The starting design is an 86-residue helical minibinder, set against a PilZ domain-containing protein from Massilia (the sequence used may cover just one domain).

Target sequence: MTVEQRNSLRRVIKTKALLALDGRGTDSGRTTDVGMDGLGINFPDPVDAGRPGYVRFTVLMEGQPSVVTARVKTQYCIFSQGEFKVGLQFMDLDQSASVVISRYLR

Starting binder: SLTEELIELVKELIRLMKKHDIPYKGYERLFKAAIKKASPEAKKELLEEFKKFKEKLEKTDDPEEAKKLMEEFGERIHNEFFNKPQ

Predicted structure:
């Protein structure tokens, strides 16, 4: 398995997330999956693609919560089956966030 | 006003969705956001689209077909207002 294949790895994660897109304030959603490059989230309202912002979500491993906060940019927003699925690209993961997500993906 | 007419049509669509046991909250938020974003010209087009779709949904008795029609309409409206390049 190459580094690129490992970096495309996604794991299901279902937790509450706070999303603060620039110009819109903060709102909450539910995560669907996470990888080293980004986060999938179900959101109650439509969002534009290409919008920068911040996300905060919790990764639970062996009963131990770790909070991840990351700068993001919306990649897409799909309306399907009455829900908005938003793809977030991580713009800059700090070292602690990167370690947490990497461990969760193992 | 045009916005008031659009909001009334959204209420009618919600009523039809409830009749067919279709979860409506995502559609309601989508339609209201589209109305808010639409220019006056786009609102006139949206009014005609909502009226036409409401009539089609009223003639649909099968809940699964109604759900499919709602999904297709919702995706079309979303694409028209939120997936265009800025």
């Amino acid at each position: 398995m190459t580094v690129e294949q490992r970096n495309s790895l996604r794991r299901v994660i279902k937790t509450k997330a706070l999303l603060a897109l620039d110009g819109r304030g903060t709102d909450s959603g539910r995560t669907t999956d996470v990888g080293m490059d980004g986060l999938g989230i179900n959101f109650p309202d439509p969002v534009d693609a290409g919008r920068p912002g911040y996300v905060r979500f919790t990764v639970l491993m062996e009963g131990q919560p770790s909070v991840v906060t990351a700068r993001v940019k919306t990649q897409y927003c799909i309306f399907s089956q009455g829900e908005f699925k938003v793809g977030l690209q991580f713009m800059d993961l700090d070292q602690s966030a990167s370690v947490v997500i990497s461990r969760y993906l193992r | 006003s045009l916005t008031e007419e659009l909001i009334e049509l959204v209420k009618e669509l919600i009523r039809l969705m409830k009749k067919h046991d279709i979860p409506y909250k995502g559609y309601e938020r989508l339609f209201k956001a589209a109305i808010k974003k639409a220019s006056p010209e786009a609102k006139k087009e949206l009014l005609e689209e909502f009226k036409k779709f409401k009539e089609k949904l009223e003639k649909t008795d099968d809940p699964e077909e109604a759900k499919k029609l709602m999904e297709e309409f919702g995706e079309r409206i979303h694409n028209e207002f939120f997936n265009k390049p800025q």

The binder presents its second and fourth helices to a patch of target strands and loops. From helix 2, Tyr27 lies against the target's Phe79 and Gly82, Leu30 against Phe79 and Phe84, and Arg29 against Pro44, while Lys37 forms a salt bridge with Asp48. From helix 4, Glu71 meets the target's Gln81, His78 rests on Cys77, Ile78, Phe79 and Phe84, and Phe82 covers Pro46.

All structures and binding outcomes here are computed, and none has been measured. Each mutant is compared with the parent, meaning the best design up to that point.

The predicted binding verdict on p.Glu71Asp in the binder: improved. Glutamate simply lies against the target's Gln81. Aspartate, one carbon shorter, keeps that contact and adds a hydrogen bond to the Gln81 backbone, so the shorter reach seems to suit this loop. Elsewhere, binder Asn83 gains a hydrogen bond to the backbone of target Cys77. This mutant becomes the parent.

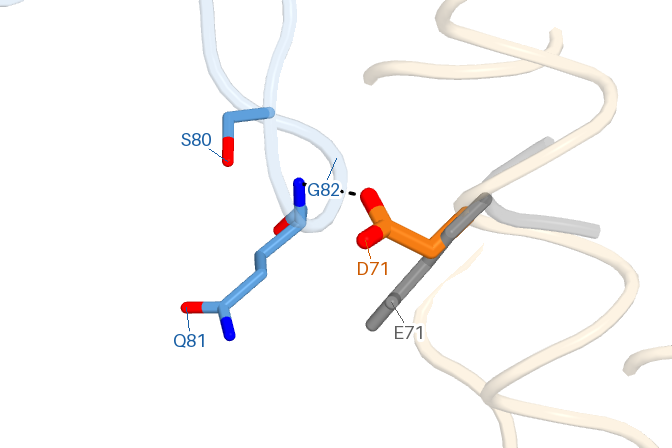
The p.Glu71Asp change beside target Ser80, Gln81 and Gly82, with the old side chain in gray, the new one in orange and target residues in blue. Dashes in these pictures mark polar contacts in a single prediction; the text counts only contacts that most of the models share.

Checked in silico, p.Leu2Lys looks like a wash. The position is on helix 1, and neither leucine nor lysine makes lasting contact with the target. A contact between binder Arg29 and target Asp45 drops out, at no apparent cost. The parent keeps Leu2.

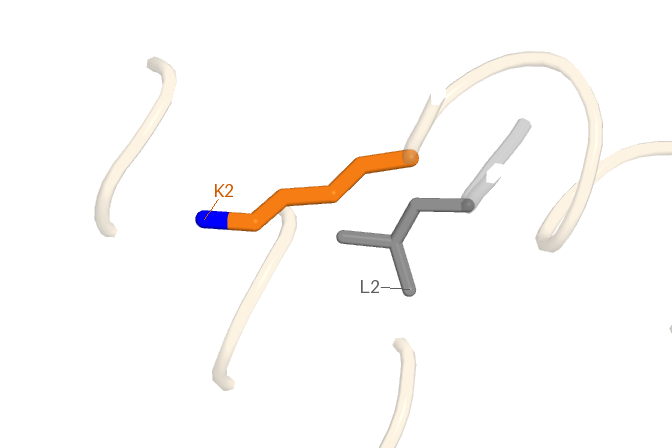
The p.Leu2Lys change, with no target residue near enough to draw.

When p.Leu30Ile is introduced, the complex is predicted to be far weaker. Leucine on helix 2 nestles against the target's Phe79 and Phe84, but with isoleucine the binder cannot be placed reliably. The two side chains are equally large and similarly greasy, which points to shape: isoleucine branches right next to the backbone and may fit poorly against those rings.

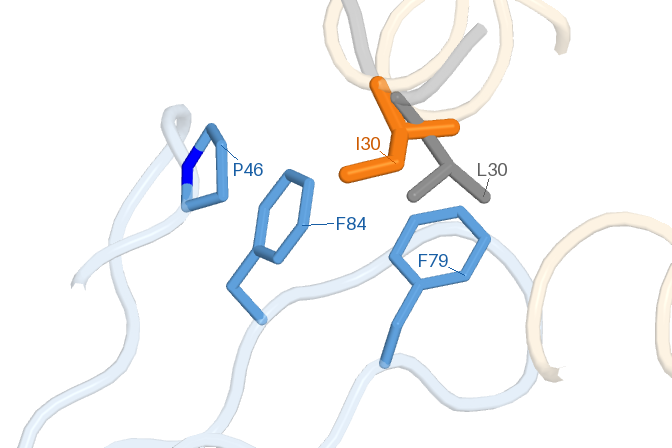
The p.Leu30Ile change with target Pro46, Phe79 and Phe84.

Carrying p.Glu75Asp, the modelled complex appears less stable than the parent. Glutamate on helix 4 only grazes the target's Phe79 and Ser80, and aspartate grazes Phe79 alone. Binder Asp71 also stops resting against target Gln81, and Arg29 leaves target Asp45. The same shortening that helped at position 71 may here unsettle neighbouring contacts, so Glu75 stays.

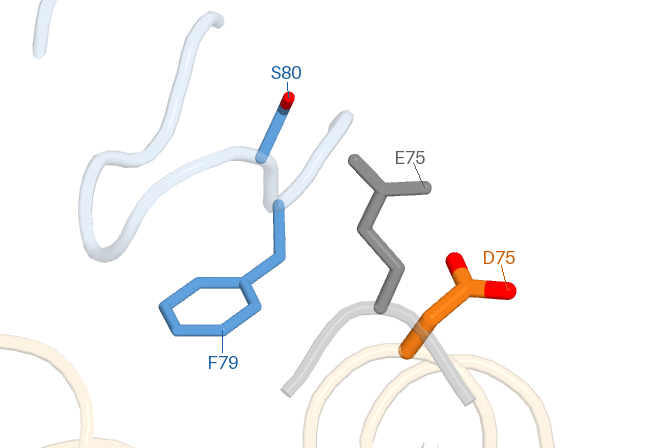
The p.Glu75Asp change beside target Phe79 and Ser80.

For p.Leu30Phe, predicted affinity for the target is far lower than the parent's. An aromatic ring might seem a natural partner for the target's Phe79 and Phe84, yet leucine's contacts with them give way to a binding mode too uncertain to read. The larger, flatter side chain probably does not fit the space.

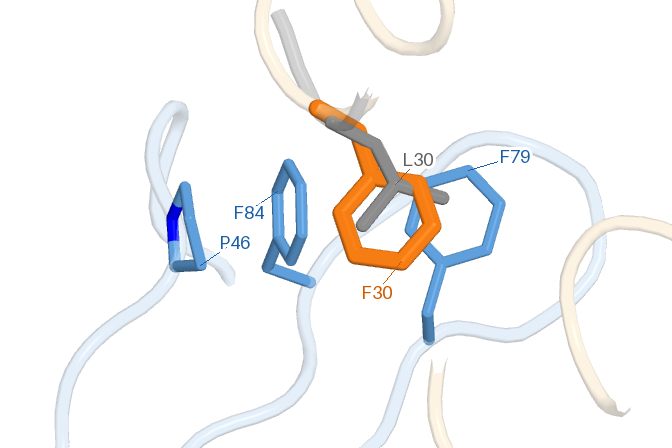
The p.Leu30Phe mutant laid onto the parent's pose, with target Pro46, Phe79 and Phe84.

Here p.His78Leu is examined, and it enhances predicted binding. Leucine touches the same target residues as histidine did: Cys77, Ile78, Phe79 and Phe84. That surface is nonpolar, so it plausibly prefers a hydrocarbon to a ring whose nitrogens need hydrogen-bond partners.

The surroundings shift too. Binder Leu30 reaches target Pro46, and binder Phe82 gains contact with Val47 and a backbone-to-backbone hydrogen bond with Ala49, while Arg29 lets go of target Asp45. The new parent carries Asp71 and Leu78.

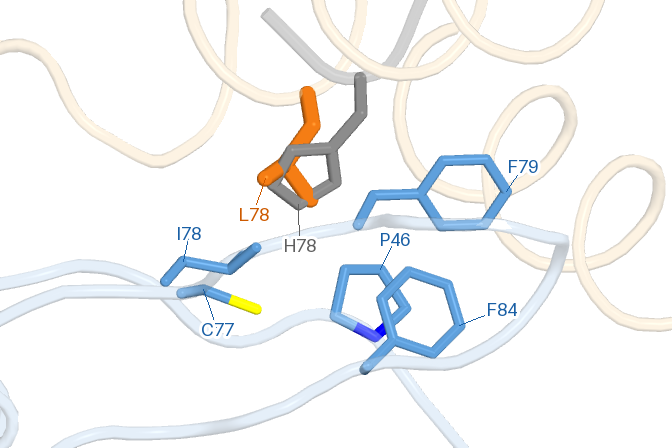
The p.His78Leu change among target Pro46, Cys77, Ile78, Phe79 and Phe84.

The computed verdict on p.Gly26Trp: binding is greatly worsened. Glycine on helix 2 sits just within reach of the target's Phe79, Gly82 and Phe84. With tryptophan there, no dependable arrangement of the complex emerges. A broad, rigid double ring may be impossible to accommodate where the chains come so close.

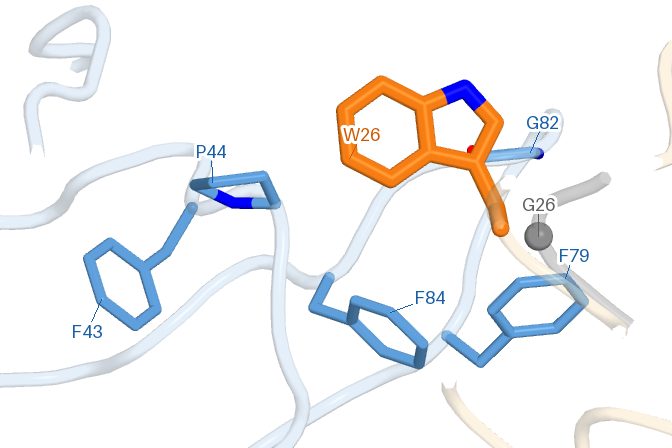
The p.Gly26Trp change with target Phe43, Pro44, Phe79, Gly82 and Phe84.

In silico, p.Glu75Tyr looks like a downgrade. Tyrosine only brushes the target's Phe79, just as glutamate does in this parent, so the ring adds no real packing. The contacts do not explain the decline, and Glu75 is retained.

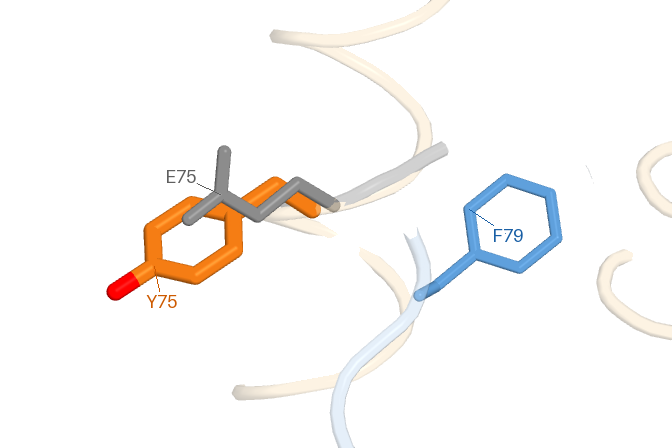
The p.Glu75Tyr change beside target Phe79.

With p.Leu78Arg introduced, the predicted complex is weaker. Arginine still lies against the target's Cys77 and Phe79 and forms a hydrogen bond to the Cys77 backbone, but it gives up leucine's contacts with Ile78 and Phe84. Binder Asn83 also loses its own bond to that backbone. The net effect seems to be one hydrogen bond traded for another, with less packing and a charge on a greasy surface.

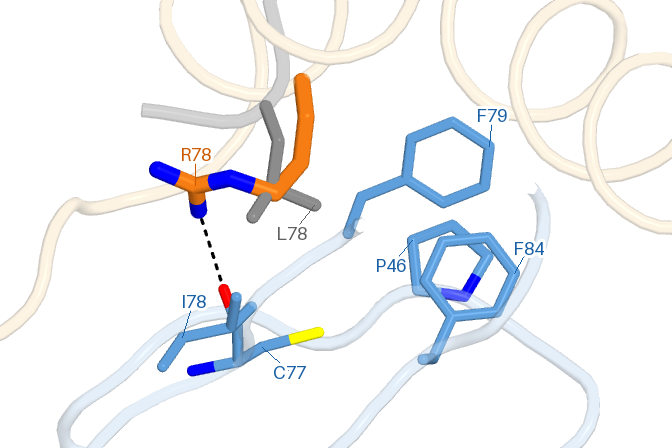
The p.Leu78Arg change among target Pro46, Cys77, Ile78, Phe79 and Phe84.

The modelled complex carrying p.Tyr27Met appears less stable than the parent. Tyrosine spans the target's Phe79 and Gly82, whereas methionine meets only Phe79, and binder Leu30 loses its hold on Phe79 as well. A flat ring likely covers this junction of strand and loop better than a slim, flexible chain.

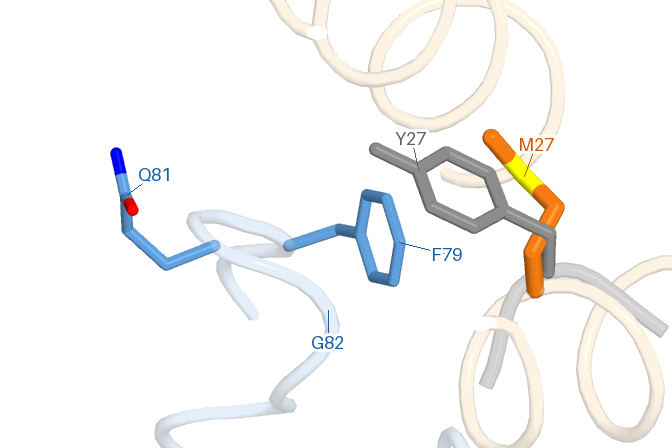
The p.Tyr27Met change near target Phe79, Gln81 and Gly82.

Mutant p.Phe82Trp has a far higher predicted affinity than the parent. At the end of helix 4, phenylalanine contacts the target's Pro46, Val47 and Asp48, and its backbone bonds to that of Ala49. Tryptophan keeps Pro46 and Val47, drops the others, and makes a hydrogen bond to the Val47 backbone. Binder Leu30 also parts from target Pro46.

Fit evidently counts for more than the length of the contact list. Tryptophan offers a wide face to lay on proline and a ring NH that can donate a hydrogen bond, a combination that probably suits this loop. Trp82 joins Asp71 and Leu78 in the parent.

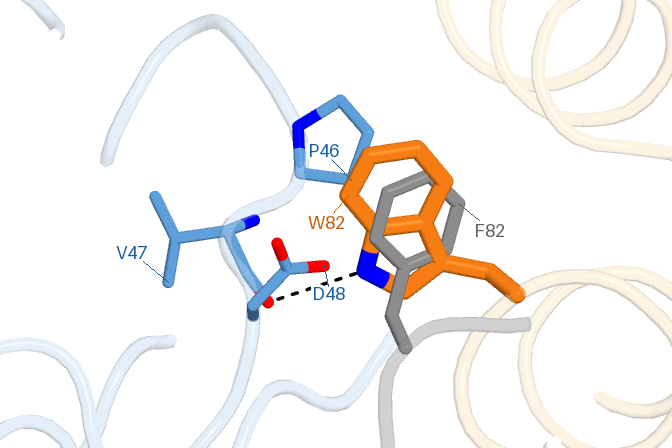
The p.Phe82Trp change against target Pro46, Val47 and Asp48.

Next comes p.Tyr27Arg, which sharply diminishes predicted binding. Like methionine, arginine holds on to the target's Phe79 but misses Gly82, and this time binder Asp71 stops resting against target Gln81. Both replacements suggest that the ring matters, and placing a charge beside Phe79 may add to the cost.

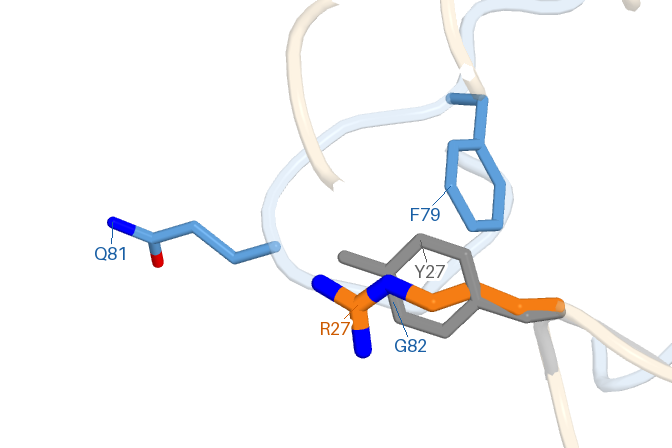
The p.Tyr27Arg change near target Phe79, Gln81 and Gly82.

For p.Leu30Ser, the predicted binding verdict is much worse. Serine is small and polar, with little to offer the target's Phe79 and Phe84 in place of leucine, and the binder again has no trustworthy placement. With smaller, larger and differently branched side chains all faring badly, this spot appears to need leucine's particular shape as well as its greasiness.

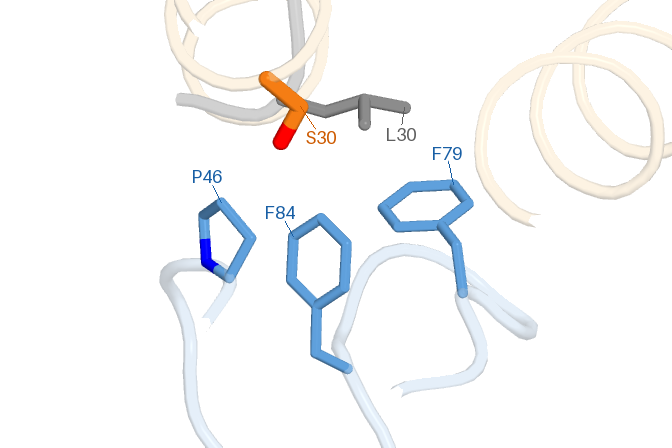
The p.Leu30Ser change with target Pro46, Phe79 and Phe84.

A computational check of p.Lys59Ala shows no real difference. The position belongs to helix 3, where neither lysine nor alanine engages the target in any sustained way. The change is not carried forward.

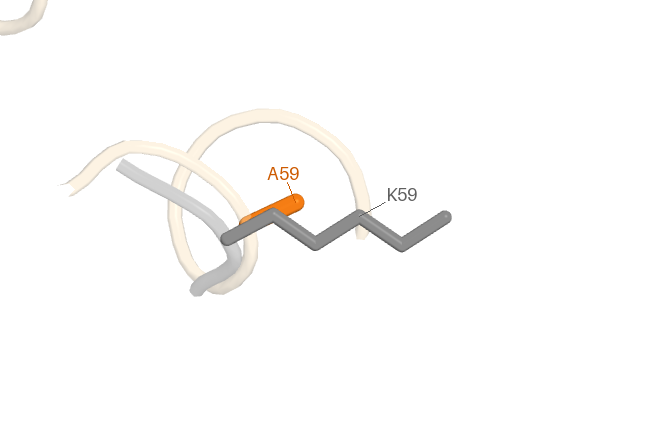
The p.Lys59Ala change, with no target residue close enough to show.

When p.Gly26Arg is introduced, the complex is predicted to be about as tight as before. Where glycine only skims the target, arginine lies against Pro44, Phe79, Gly82 and Phe84 and forms a salt bridge with Glu83. So a large residue can fit here, perhaps if it bends in ways tryptophan cannot. The cost of immobilizing and partly burying a long, charged chain may cancel the new contacts. The parent keeps Gly26.

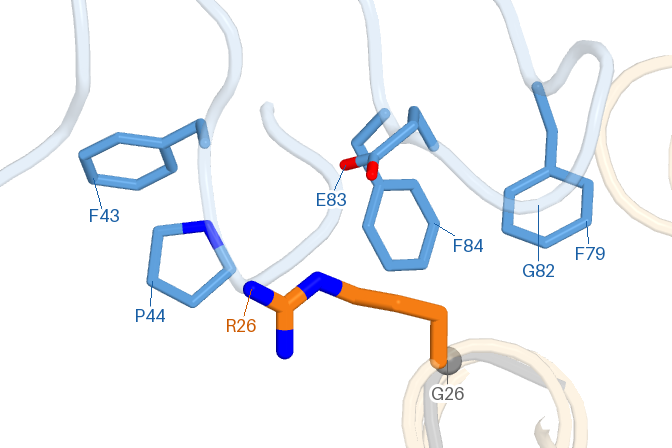
The p.Gly26Arg change with target Phe43, Pro44, Phe79, Gly82, Glu83 and Phe84.

Carrying p.Glu5Ile, the modelled complex appears about as stable as the parent. This helix 1 position has no persistent target contact with either side chain, so exchanging a charge for a hydrocarbon has little to act on. Glu5 remains.

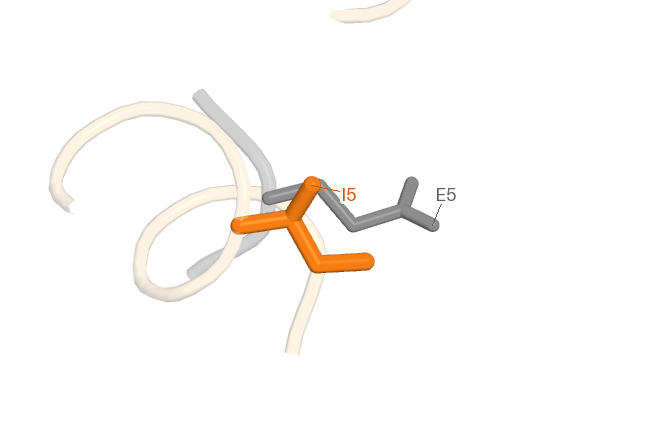
The p.Glu5Ile change, with no target residue within drawing range.

With p.Leu78Met, computed affinity is similar to the parent's. Methionine preserves the contacts with target Cys77, Phe79 and Phe84 and exchanges Ile78 for Pro46. Another nonpolar side chain of about the same size can apparently do the job, but it brings no advantage, and Leu78 stays.

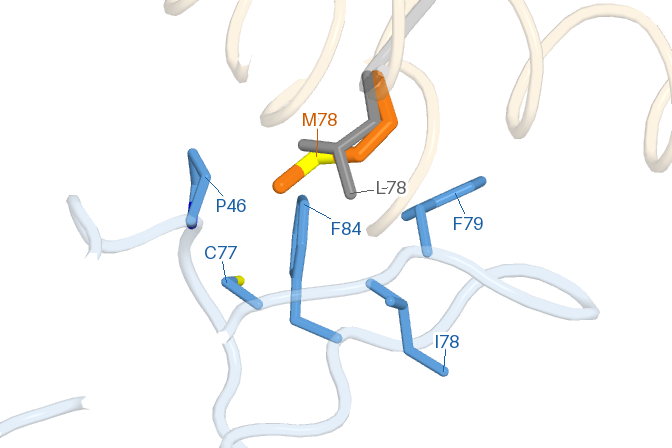
The p.Leu78Met change among target Pro46, Cys77, Ile78, Phe79 and Phe84.

Here the change is p.Gly74Ala, and predicted binding is greatly diminished. Glycine on helix 4 hardly reaches the target's Phe79, while alanine presses against it. Meanwhile binder Asp71 loses both its hydrogen bond and its packing with target Gln81, and binder Leu78 loses target Phe84. The added methyl group seems to act as a wedge, holding the helix off the surface.

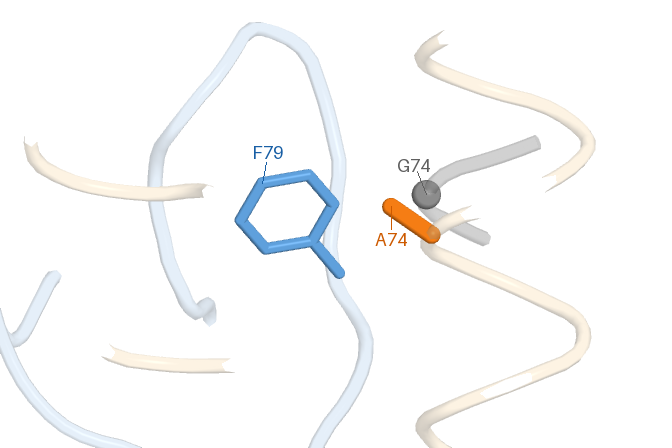
The p.Gly74Ala change beside target Phe79.

The computed verdict on p.Leu78Ala: binding is far worse. Alanine retains only the target's Phe79, leaving Cys77, Ile78 and Phe84 behind. Binder Trp82 loses its contact and hydrogen bond with target Val47 and touches Asp48 instead, and binder Asn83 comes to rest against target Cys77. Leucine's bulk probably both fills the hydrophobic patch and helps seat the nearby tryptophan.

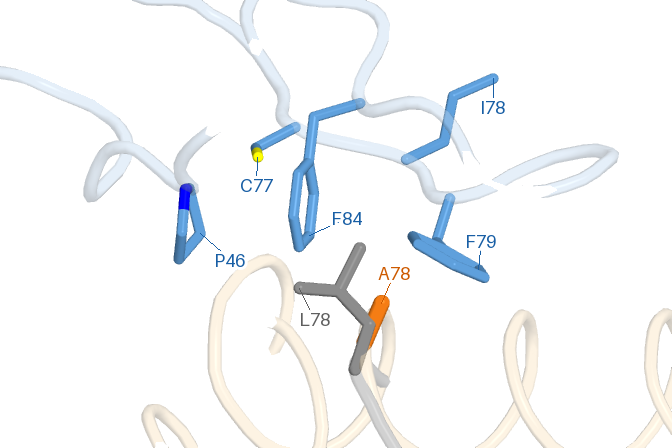
The p.Leu78Ala change among target Pro46, Cys77, Ile78, Phe79 and Phe84.

The best design overall is p.Glu71Asp/p.His78Leu/p.Phe82Trp, with all of its changes on helix 4. It is predicted to bind far better than the starting design, and its interface is modelled with confidence.

Final binder: SLTEELIELVKELIRLMKKHDIPYKGYERLFKAAIKKASPEAKKELLEEFKKFKEKLEKTDDPEEAKKLMDEFGERILNEFWNKPQ

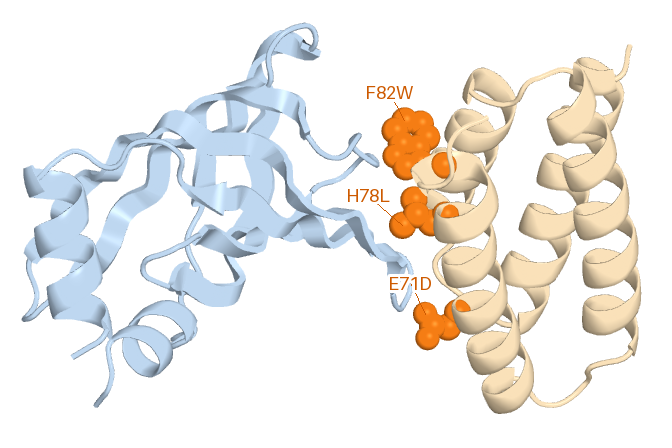
The whole final complex, with the target in pale blue, the binder in pale orange and the side chains that differ from the start as orange spheres.

So what does this target want? The predictions favor well-fitted nonpolar side chains around its Phe79 and Phe84. On the binder, that means leucine at 30, a medium-sized hydrophobe such as leucine or methionine at 78, and tyrosine at 27 to bridge target Phe79 and Gly82. Glycine at 74 appears to let helix 4 lie close.

Around that centre, the predictions favor hydrogen bonds to the target's backbone: binder Asp71 to Gln81, Asn83 to Cys77, and Trp82 to Val47, with the tryptophan also covering Pro46. In the final model, binder Ala33 touches target Pro46 too, and Arg29 lies against target Pro44 and forms a salt bridge with Asp45, although its Asp45 contact comes and goes between mutants.

The predictions argue against reshaping Leu30, removing the ring at 27, putting a charged or tiny residue at 78, adding even a methyl at 74, placing tryptophan at 26, or swapping Glu75 for aspartate or tyrosine. The changes tried on helices 1 and 3 make little predicted difference. Above all, a new contact is worth judging by what it does to its neighbours, since even a small addition can cost the binder its grip elsewhere.